Prp is a cysteine protease of Bacillota bacteria that trims a ribosomal protein to its mature form. The site considered here is a largely helical surface, with a loop and a strand at its edges, and the binder is an 86-residue miniprotein. All the complexes below are computed, and each effect on binding is inferred from how the modelled interface scores, not from experiment.

Target sequence: MIKVQIKRNNKYITQIKIKGHAQFGEYGKDLVCAGVSAVATGICNTLAKKGFLEEKKCAIILKNGNIMIDVYENDEVMQVILETLVISLESFTEDYHQYIKITYEEE

Starting binder sequence: GLSRESLEEFRRRVLPSPGGRAFVARVLGTDDDDDDDGDDDEERFRRAFDEFLEFVIENLESDTPLGRLARLVALLMIIPFLLFYA

Predicted complex (target, then binder):
Amino acid sequence: MIKVQIKRNNKYITQIKIKGHAQFGEYGKDLVCAGVSAVATGICNTLAKKGFLEEKKCAIILKNGNIMIDVYENDEVMQVILETLVISLESFTEDYHQYIKITYEEE
Amino acid sequence: GLSRESLEEFRRRVLPSPGGRAFVARVLGTDDDDDDDGDDDEERFRRAFDEFLEFVIENLESDTPLGRLARLVALLMIIPFLLFYA
Repeated sequence: MIKVQIKRNNKYITQIKIKGHAQFGEYGKDLVCAGVSAVATGICNTLAKKGFLEEKKCAIILKNGNIMIDVYENDEVMQVILETLVISLESFTEDYHQYIKITYEEE
Repeated sequence: GLSRESLEEFRRRVLPSPGGRAFVARVLGTDDDDDDDGDDDEERFRRAFDEFLEFVIENLESDTPLGRLARLVALLMIIPFLLFYA
């Protein structure tokens, strides 16, 4: 099962964690991991291209089975990008809820 | 659209493309940044890629959630590949 944890402070996203291990060849679990990986990689590349990593406004871990985005300094464009990731992940839960779980935490 | 022929053409285009292989490997979860066993990594990638493509082919007309997801993941691979790596 893929586990997503989303932390917010006063409605702003401060952290997104995506944990799940996929071995391709297992039904359901692997395909949801593949879809999540494709979306998350695109979002992380967008954050990097916008300069948020170089400016040290956020940090990214993008490893097999472990994706983490930490926000150190908020930015309105960054939040739109992060909300796009959250909305995409929520869309996966509509049809694939047995494979992905999202939890929300208020700081 | 997705078909056996288009999926086989996608395979033929990805395999000789280093950027395309890296992208597909990340989507399928077969990349490993910390291990230094390149020959085994390439064989794992090819096996995983072939298994995925066969599963999509078997489910081209499936109405199950799993079949629809397989086709979606294939599109999430093919479209960016054609735009950025082909």

In the starting model, helix 4 of the binder lays Leu66, Leu69, Val73 and Leu76 along a nonpolar track formed by the target's Leu31, Val32, Ala34 and Ala38, with Tyr96 at one end. From binder helix 2, Val27 meets the target's Ala34 and Ala38, and the backbone of Arg26 hydrogen-bonds to the target's Ser37. Helix 3 adds contacts through Ala48 and Phe52. Substitutions are always made in the binder. Each variant is built on and compared with the template, the highest-ranking design up to that point.

The first variant, L83E, leaves predicted affinity about the same. Leu83, near the end of helix 4, has no consistent partner, whereas glutamate forms a salt bridge with the target's Lys49. An exposed ion pair may do little more than repay the cost of displacing water from its charges. The template is unchanged.

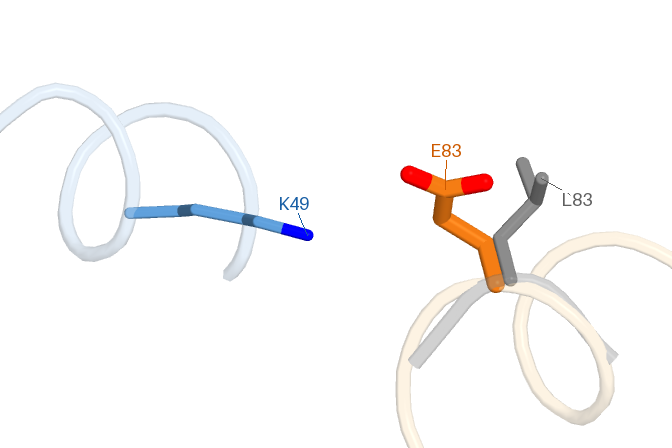
L83E beside the target's Lys49, with the old binder laid onto the new pose; in the close-ups the old side chain is gray, the new one orange and target residues blue. In every panel, a dashed line is a polar contact in that particular model; the text counts only contacts that most of the models share.

With A48K/L69Y, predicted binding is far weaker, and the binder can no longer be placed reliably. In the template, Ala48 of helix 3 touches the target's Phe24, and Leu69 sits among the target's Leu31, Val32 and Tyr96. A long, charged lysine and a bulky tyrosine could each disturb these nonpolar contacts, but the variant cannot separate their effects. Both are discarded.

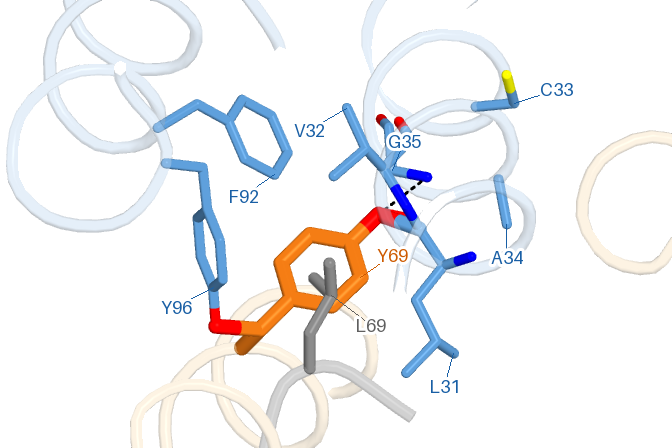
L69Y, with target residues including Leu31, Val32, Phe92 and Tyr96.

P65F/L69G is predicted to be very harmful and also yields no dependable complex. Pro65, at the start of helix 4, had hydrogen-bonded through its backbone to the target's Tyr96. Proline suits the first turn of a helix, while glycine within a helix tends to loosen it and here removes Leu69's nonpolar contacts too. Either change could be responsible, and neither is kept.

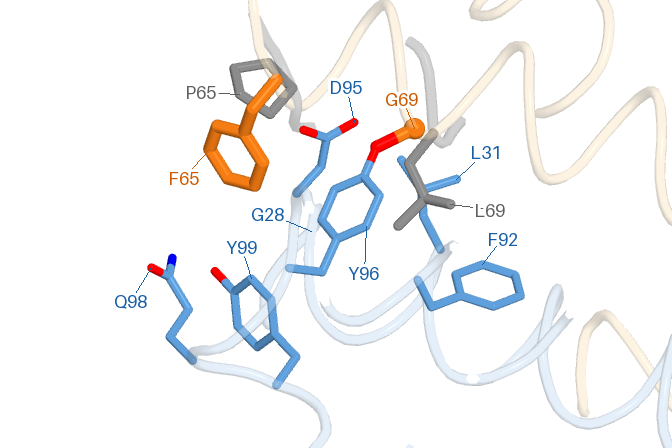
P65F/L69G, with target residues including Leu31, Phe92, Asp95 and Tyr96.

On making P80Q, predicted affinity increases. Pro80 has no regular contact with the target, but glutamine reaches the target's Gly42 and hydrogen-bonds to the backbone there and at Ala38. Such small residues leave their main chain accessible to an amide side chain. Removing a proline from inside helix 4 may also make the helix more regular. Elsewhere, binder Asp32 gains a contact with the target's Asn64, and binder Leu66 loses one with the target's Tyr27. This variant becomes the template.

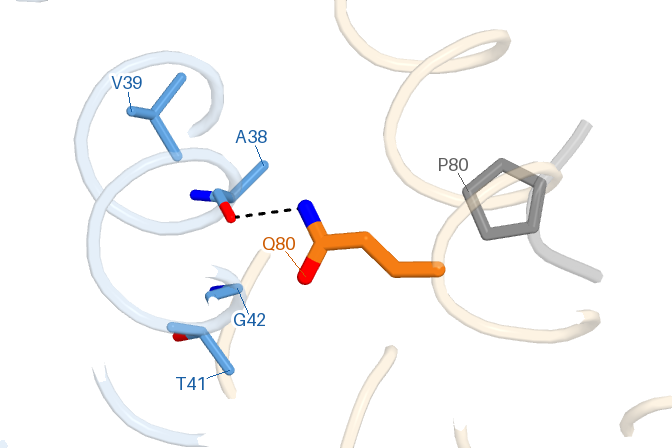
P80Q, with the target's Ala38, Val39, Thr41 and Gly42.

The triple variant E42D/L66D/L83E scores above that template. Position 42, in helix 3, makes no lasting contact with either side chain. Leu66 had rested against the target's Phe24 and Leu31; aspartate keeps the Leu31 contact and hydrogen-bonds to the target's Tyr96 through both backbone and side chain. Glu83 again pairs with the target's Lys49, while binder Pro65 and Ala70 gain contacts with the target's Asp95 and Leu31, respectively. Since L83E alone was neutral earlier, Asp66 is a plausible source of the gain, though it is not isolated here. All three substitutions are carried forward.

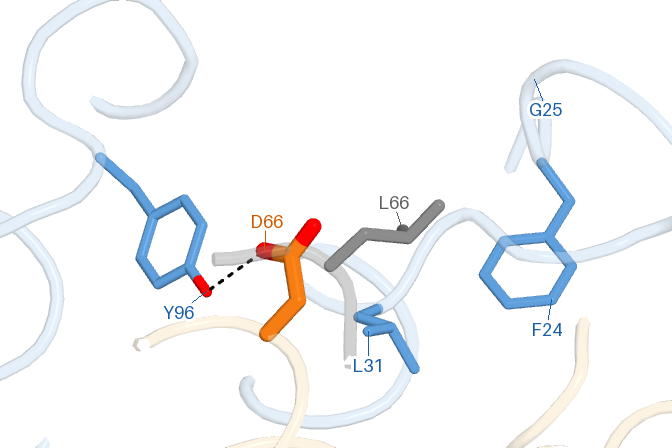
L66D, with the target's Phe24, Gly25, Leu31 and Tyr96.

The predicted effect of D31M/L69F/Q80I is negative. The binder's loop residue Asp31 only grazes the target's Asn64, whereas methionine reaches the target's Ile18, Cys33 and Ile67 and bonds through its backbone to His21. Phe69 retains most of leucine's partners but trades the target's Val32 for Gly35. Ile80 lies against the target's Ala38 and Gly42 yet cannot make glutamine's hydrogen bonds, and helix 2 rearranges its contacts. The added nonpolar contact apparently fails to offset these changes, so the template stands.

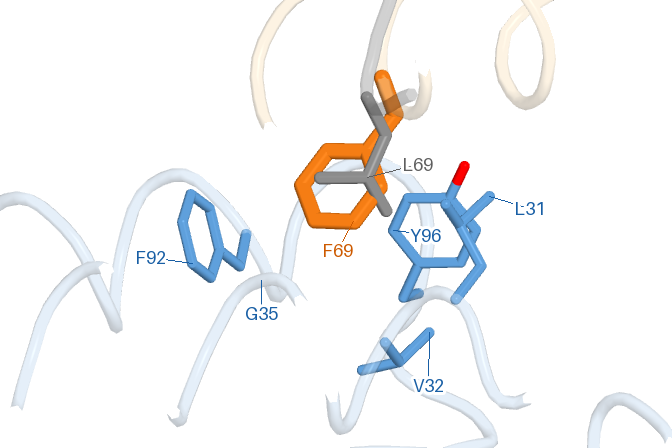
L69F, with the target's Leu31, Val32, Gly35, Phe92 and Tyr96.

E51L/L76F/F84Q scores far below the template. Leu51, in helix 3, makes fuller contact with the target's Tyr27 than glutamate did. In helix 4, Leu76 had fitted against the target's Ala38 and Val39, and the larger phenylalanine leaves Val39 for Thr41 and Gly42. Gln84 gives up most of Phe84's contact with the target's Asn45 and Lys49. Despite new contacts from binder Leu28 and Asp31, Gln80 loses its hydrogen bonds and binder Arg68 loses a salt bridge to the target's Asp95. The ring at 76 may crowd Gln80, but the blame cannot be apportioned, and the set is dropped.

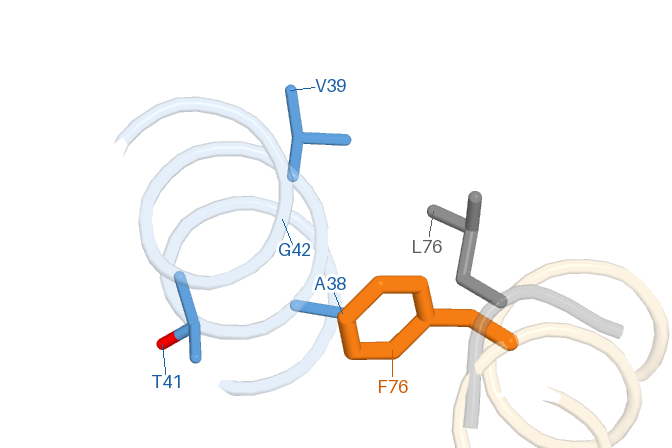
L76F, with the target's Ala38, Val39, Thr41 and Gly42.

A70K alone causes a large decrease in predicted affinity. Both alanine and lysine at this helix 4 position touch the target's Leu31, but the variant loses the salt bridge from binder Arg68 to the target's Asp95. A long, charged side chain probably fits poorly beside the leucine and disturbs the seating of the helix. Alanine stays.

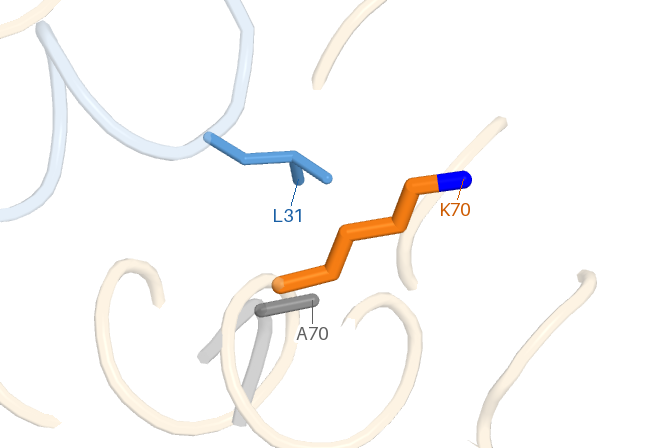
A70K beside the target's Leu31.

For V27G/L72Y, predicted binding is much weaker. Binder Val27 covers the target's Ala34 and Ala38, whereas glycine only brushes Cys33, Ala34 and Ser37. Tyr72, in helix 4, keeps leucine's contact with the target's Phe92 and adds Val39, and binder Arg44 gains a hydrogen bond to the target's Tyr27. The cavity and flexibility left by glycine may outweigh these additions, although tyrosine could also be at fault. Neither is retained.

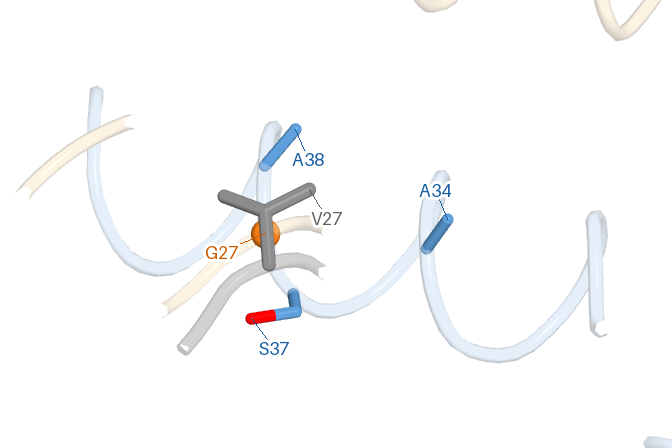
V27G, with the target's Ala34, Ser37 and Ala38.

V27L/L28K/L69E has a strongly negative predicted effect, leaving the binder's position uncertain. Leucine enlarges the side chain facing the target's Ala34 and Ala38, and lysine replaces a helix 2 leucine that only skims Ala34. Glutamate puts a charge where Leu69 contacts the target's Leu31, Val32, Phe92 and Tyr96. Burying a carboxylate among such residues is usually costly, which makes it the likeliest cause, though an unproven one. The template is kept.

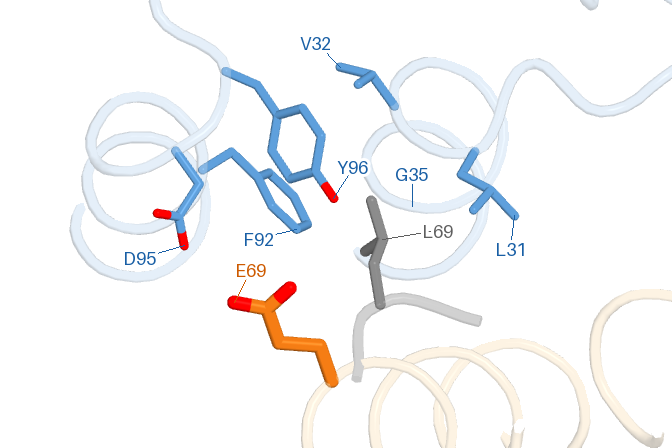
L69E laid onto the template's pose, with target residues including Leu31, Val32, Phe92 and Tyr96.

D66Y is predicted to be harmful. Tyrosine touches the target's Phe24, Gly25 and Leu31 and hydrogen-bonds to the backbone of Glu26, but aspartate's bonds to the target's Tyr96 disappear, as does binder Ala70's contact with Leu31. This single change suggests that a short polar link to Tyr96 is worth more here than a broad aromatic surface. Asp66 remains.

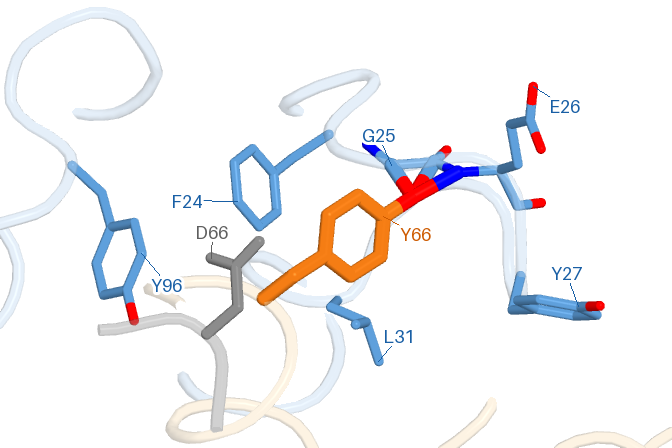
D66Y, with target residues including Phe24, Gly25, Glu26, Leu31 and Tyr96.

Predicted affinity decreases sharply with F23W. Either ring at this helix 2 position lies against the target's Thr41, but with tryptophan present, binder Gln80 no longer bonds to the backbone of the target's Ala38 and Gly42. The larger indole seems to displace the glutamine, showing how a substitution can keep its own contact while costing a neighbour's. Phenylalanine is retained.

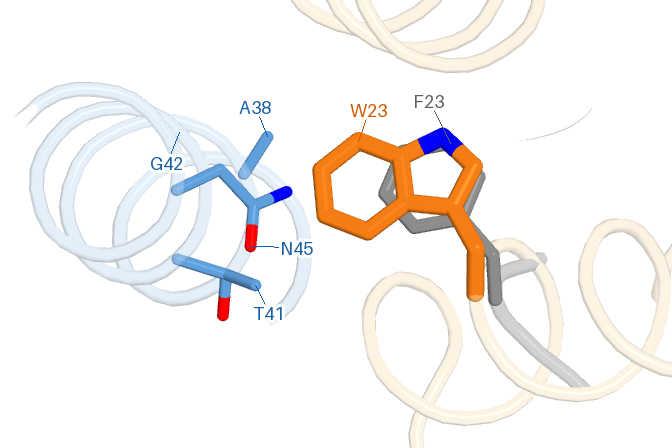
F23W, with the target's Ala38, Thr41, Gly42 and Asn45.

The variant E51Q/F52L/L69A scores well below the template and gives no trustworthy binding geometry. Glu51 had only a marginal contact with the target's Tyr27, but Phe52 and Leu69 both met the target's Leu31. Shrinking them together probably leaves that nonpolar patch poorly covered, although their individual shares are unknown. None of the changes is adopted.

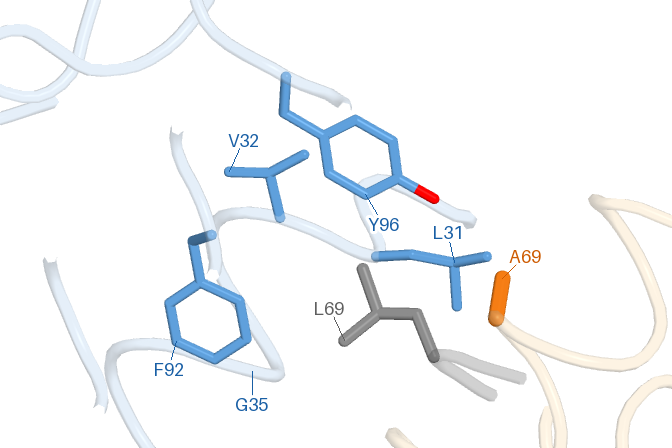
L69A laid onto the template's pose, with the target's Leu31, Val32, Gly35, Phe92 and Tyr96.

G38P is predicted to be harmless, with no clear benefit. Neither glycine nor proline at this helix 3 position makes a persistent contact with the target, which may be why so different a residue is tolerated. The template keeps glycine.

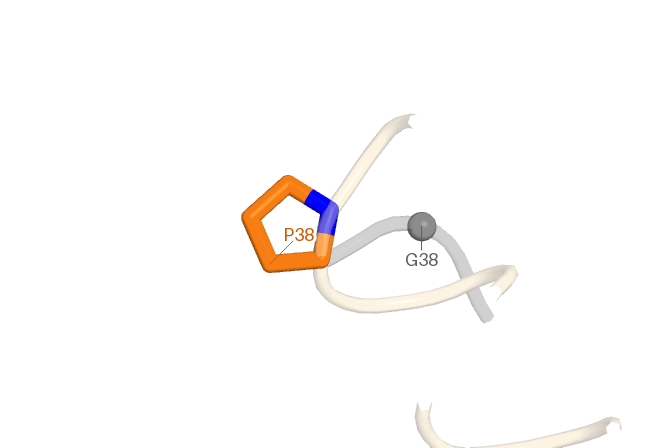
G38P in the binder, with no target residue close enough to be drawn.

With V73I/L82E, predicted binding is stronger. Val73, in helix 4, touches the target's Ala34; isoleucine, one methylene larger, reaches Leu31 and Gly35 as well. Position 82 has no stable target contact as leucine or glutamate. Better filling of the nonpolar track by Ile73 is the natural inference, though an indirect contribution from Glu82 cannot be excluded. Both enter the template.

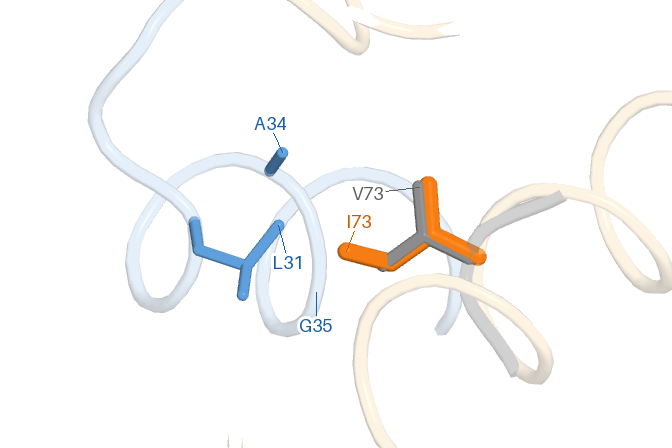
V73I, with the target's Leu31, Ala34 and Gly35.

S62A/L76K is predicted to be severely harmful, and no convincing complex emerges. Ser62 lies in a binder loop without a regular target partner, while Leu76 covers the target's Ala38 and Val39. Lysine would bring a charge onto that nonpolar surface, the more likely problem, though losing serine might also alter the loop. Both are set aside.

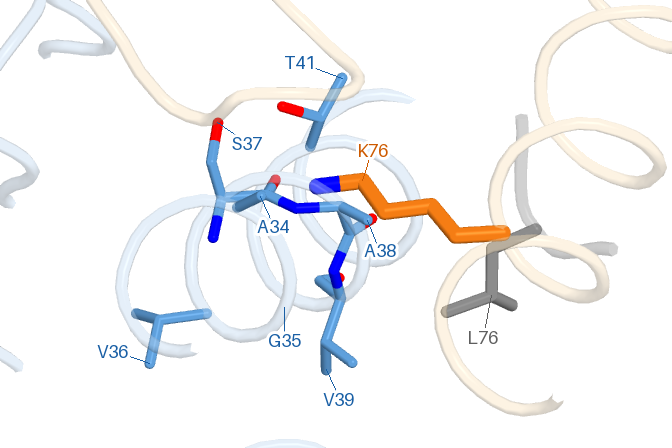
L76K laid onto the template's pose, with target residues including Gly35, Ala38, Val39 and Thr41.

For F23I/P65V/L76A, predicted affinity decreases greatly. Ile23 loses phenylalanine's contact with the target's Thr41, and Ala76 scarcely reaches the target's Ala38. Val65 touches the target's Asp95 and Tyr96 but lacks the backbone hydrogen bond seen with proline. The backbone bond from binder Asp66 to Tyr96 also goes, along with the links from binder Arg68 and Tyr85 to the target's Asp95 and Asn45. Contacts thus fail at both ends of helix 4, no single substitution can be blamed, and the template is unchanged.

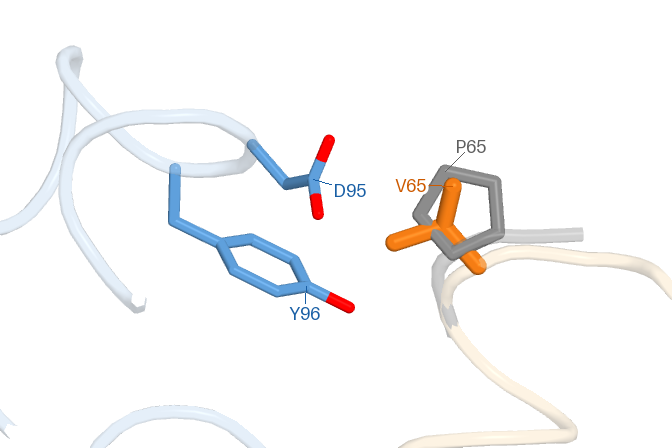
P65V, with the target's Asp95 and Tyr96.

The best design overall is therefore the template carrying E42D/L66D/V73I/P80Q/L82E/L83E. Its interface is modelled with confidence, and its predicted binding is far stronger than that of the starting binder.

Final binder sequence: GLSRESLEEFRRRVLPSPGGRAFVARVLGTDDDDDDDGDDDDERFRRAFDEFLEFVIENLESDTPDGRLARLIALLMIIQFEEFYA

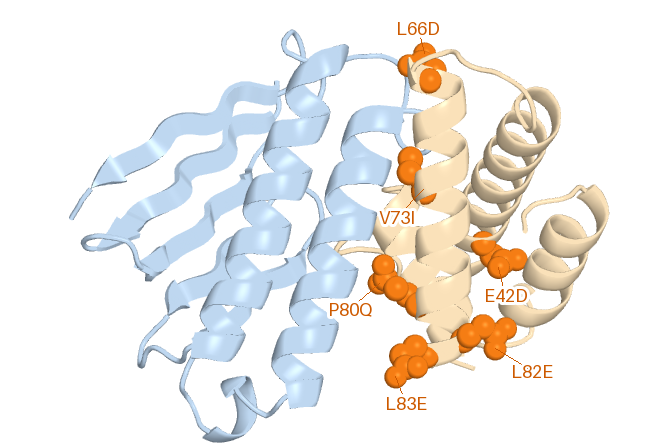
The final complex, with the target pale blue, the binder pale orange and the side chains that differ from the start as orange spheres.

Against this target, the predictions favor a helix with medium-sized aliphatic side chains along the nonpolar track: Leu69 against the target's Leu31, Val32, Phe92 and Tyr96, Ile73 against its Leu31, Ala34 and Gly35, and Leu76 against its Ala38 and Val39. From helix 2, Val27 helps cover the target's alanines and Phe23 meets its Thr41. Every variant altering 69 or 76 scores lower, though always with other substitutions present.

Polar contacts are favored at either end of the track. At one end, binder Pro65 and Asp66 hydrogen-bond to the target's Tyr96, and Arg68 pairs with its Asp95. At the other, binder Gln80 bonds to the target backbone at Ala38 and Gly42, with Phe84 and Tyr85 meeting the target's Asn45. The salt bridge from Glu83 to the target's Lys49 appears optional. The models argue against placing charges on the track, particularly lysine at 70, against shrinking the side chains that cover it, and against larger rings, such as tryptophan at 23 or tyrosine at 66, that come at the expense of these hydrogen bonds.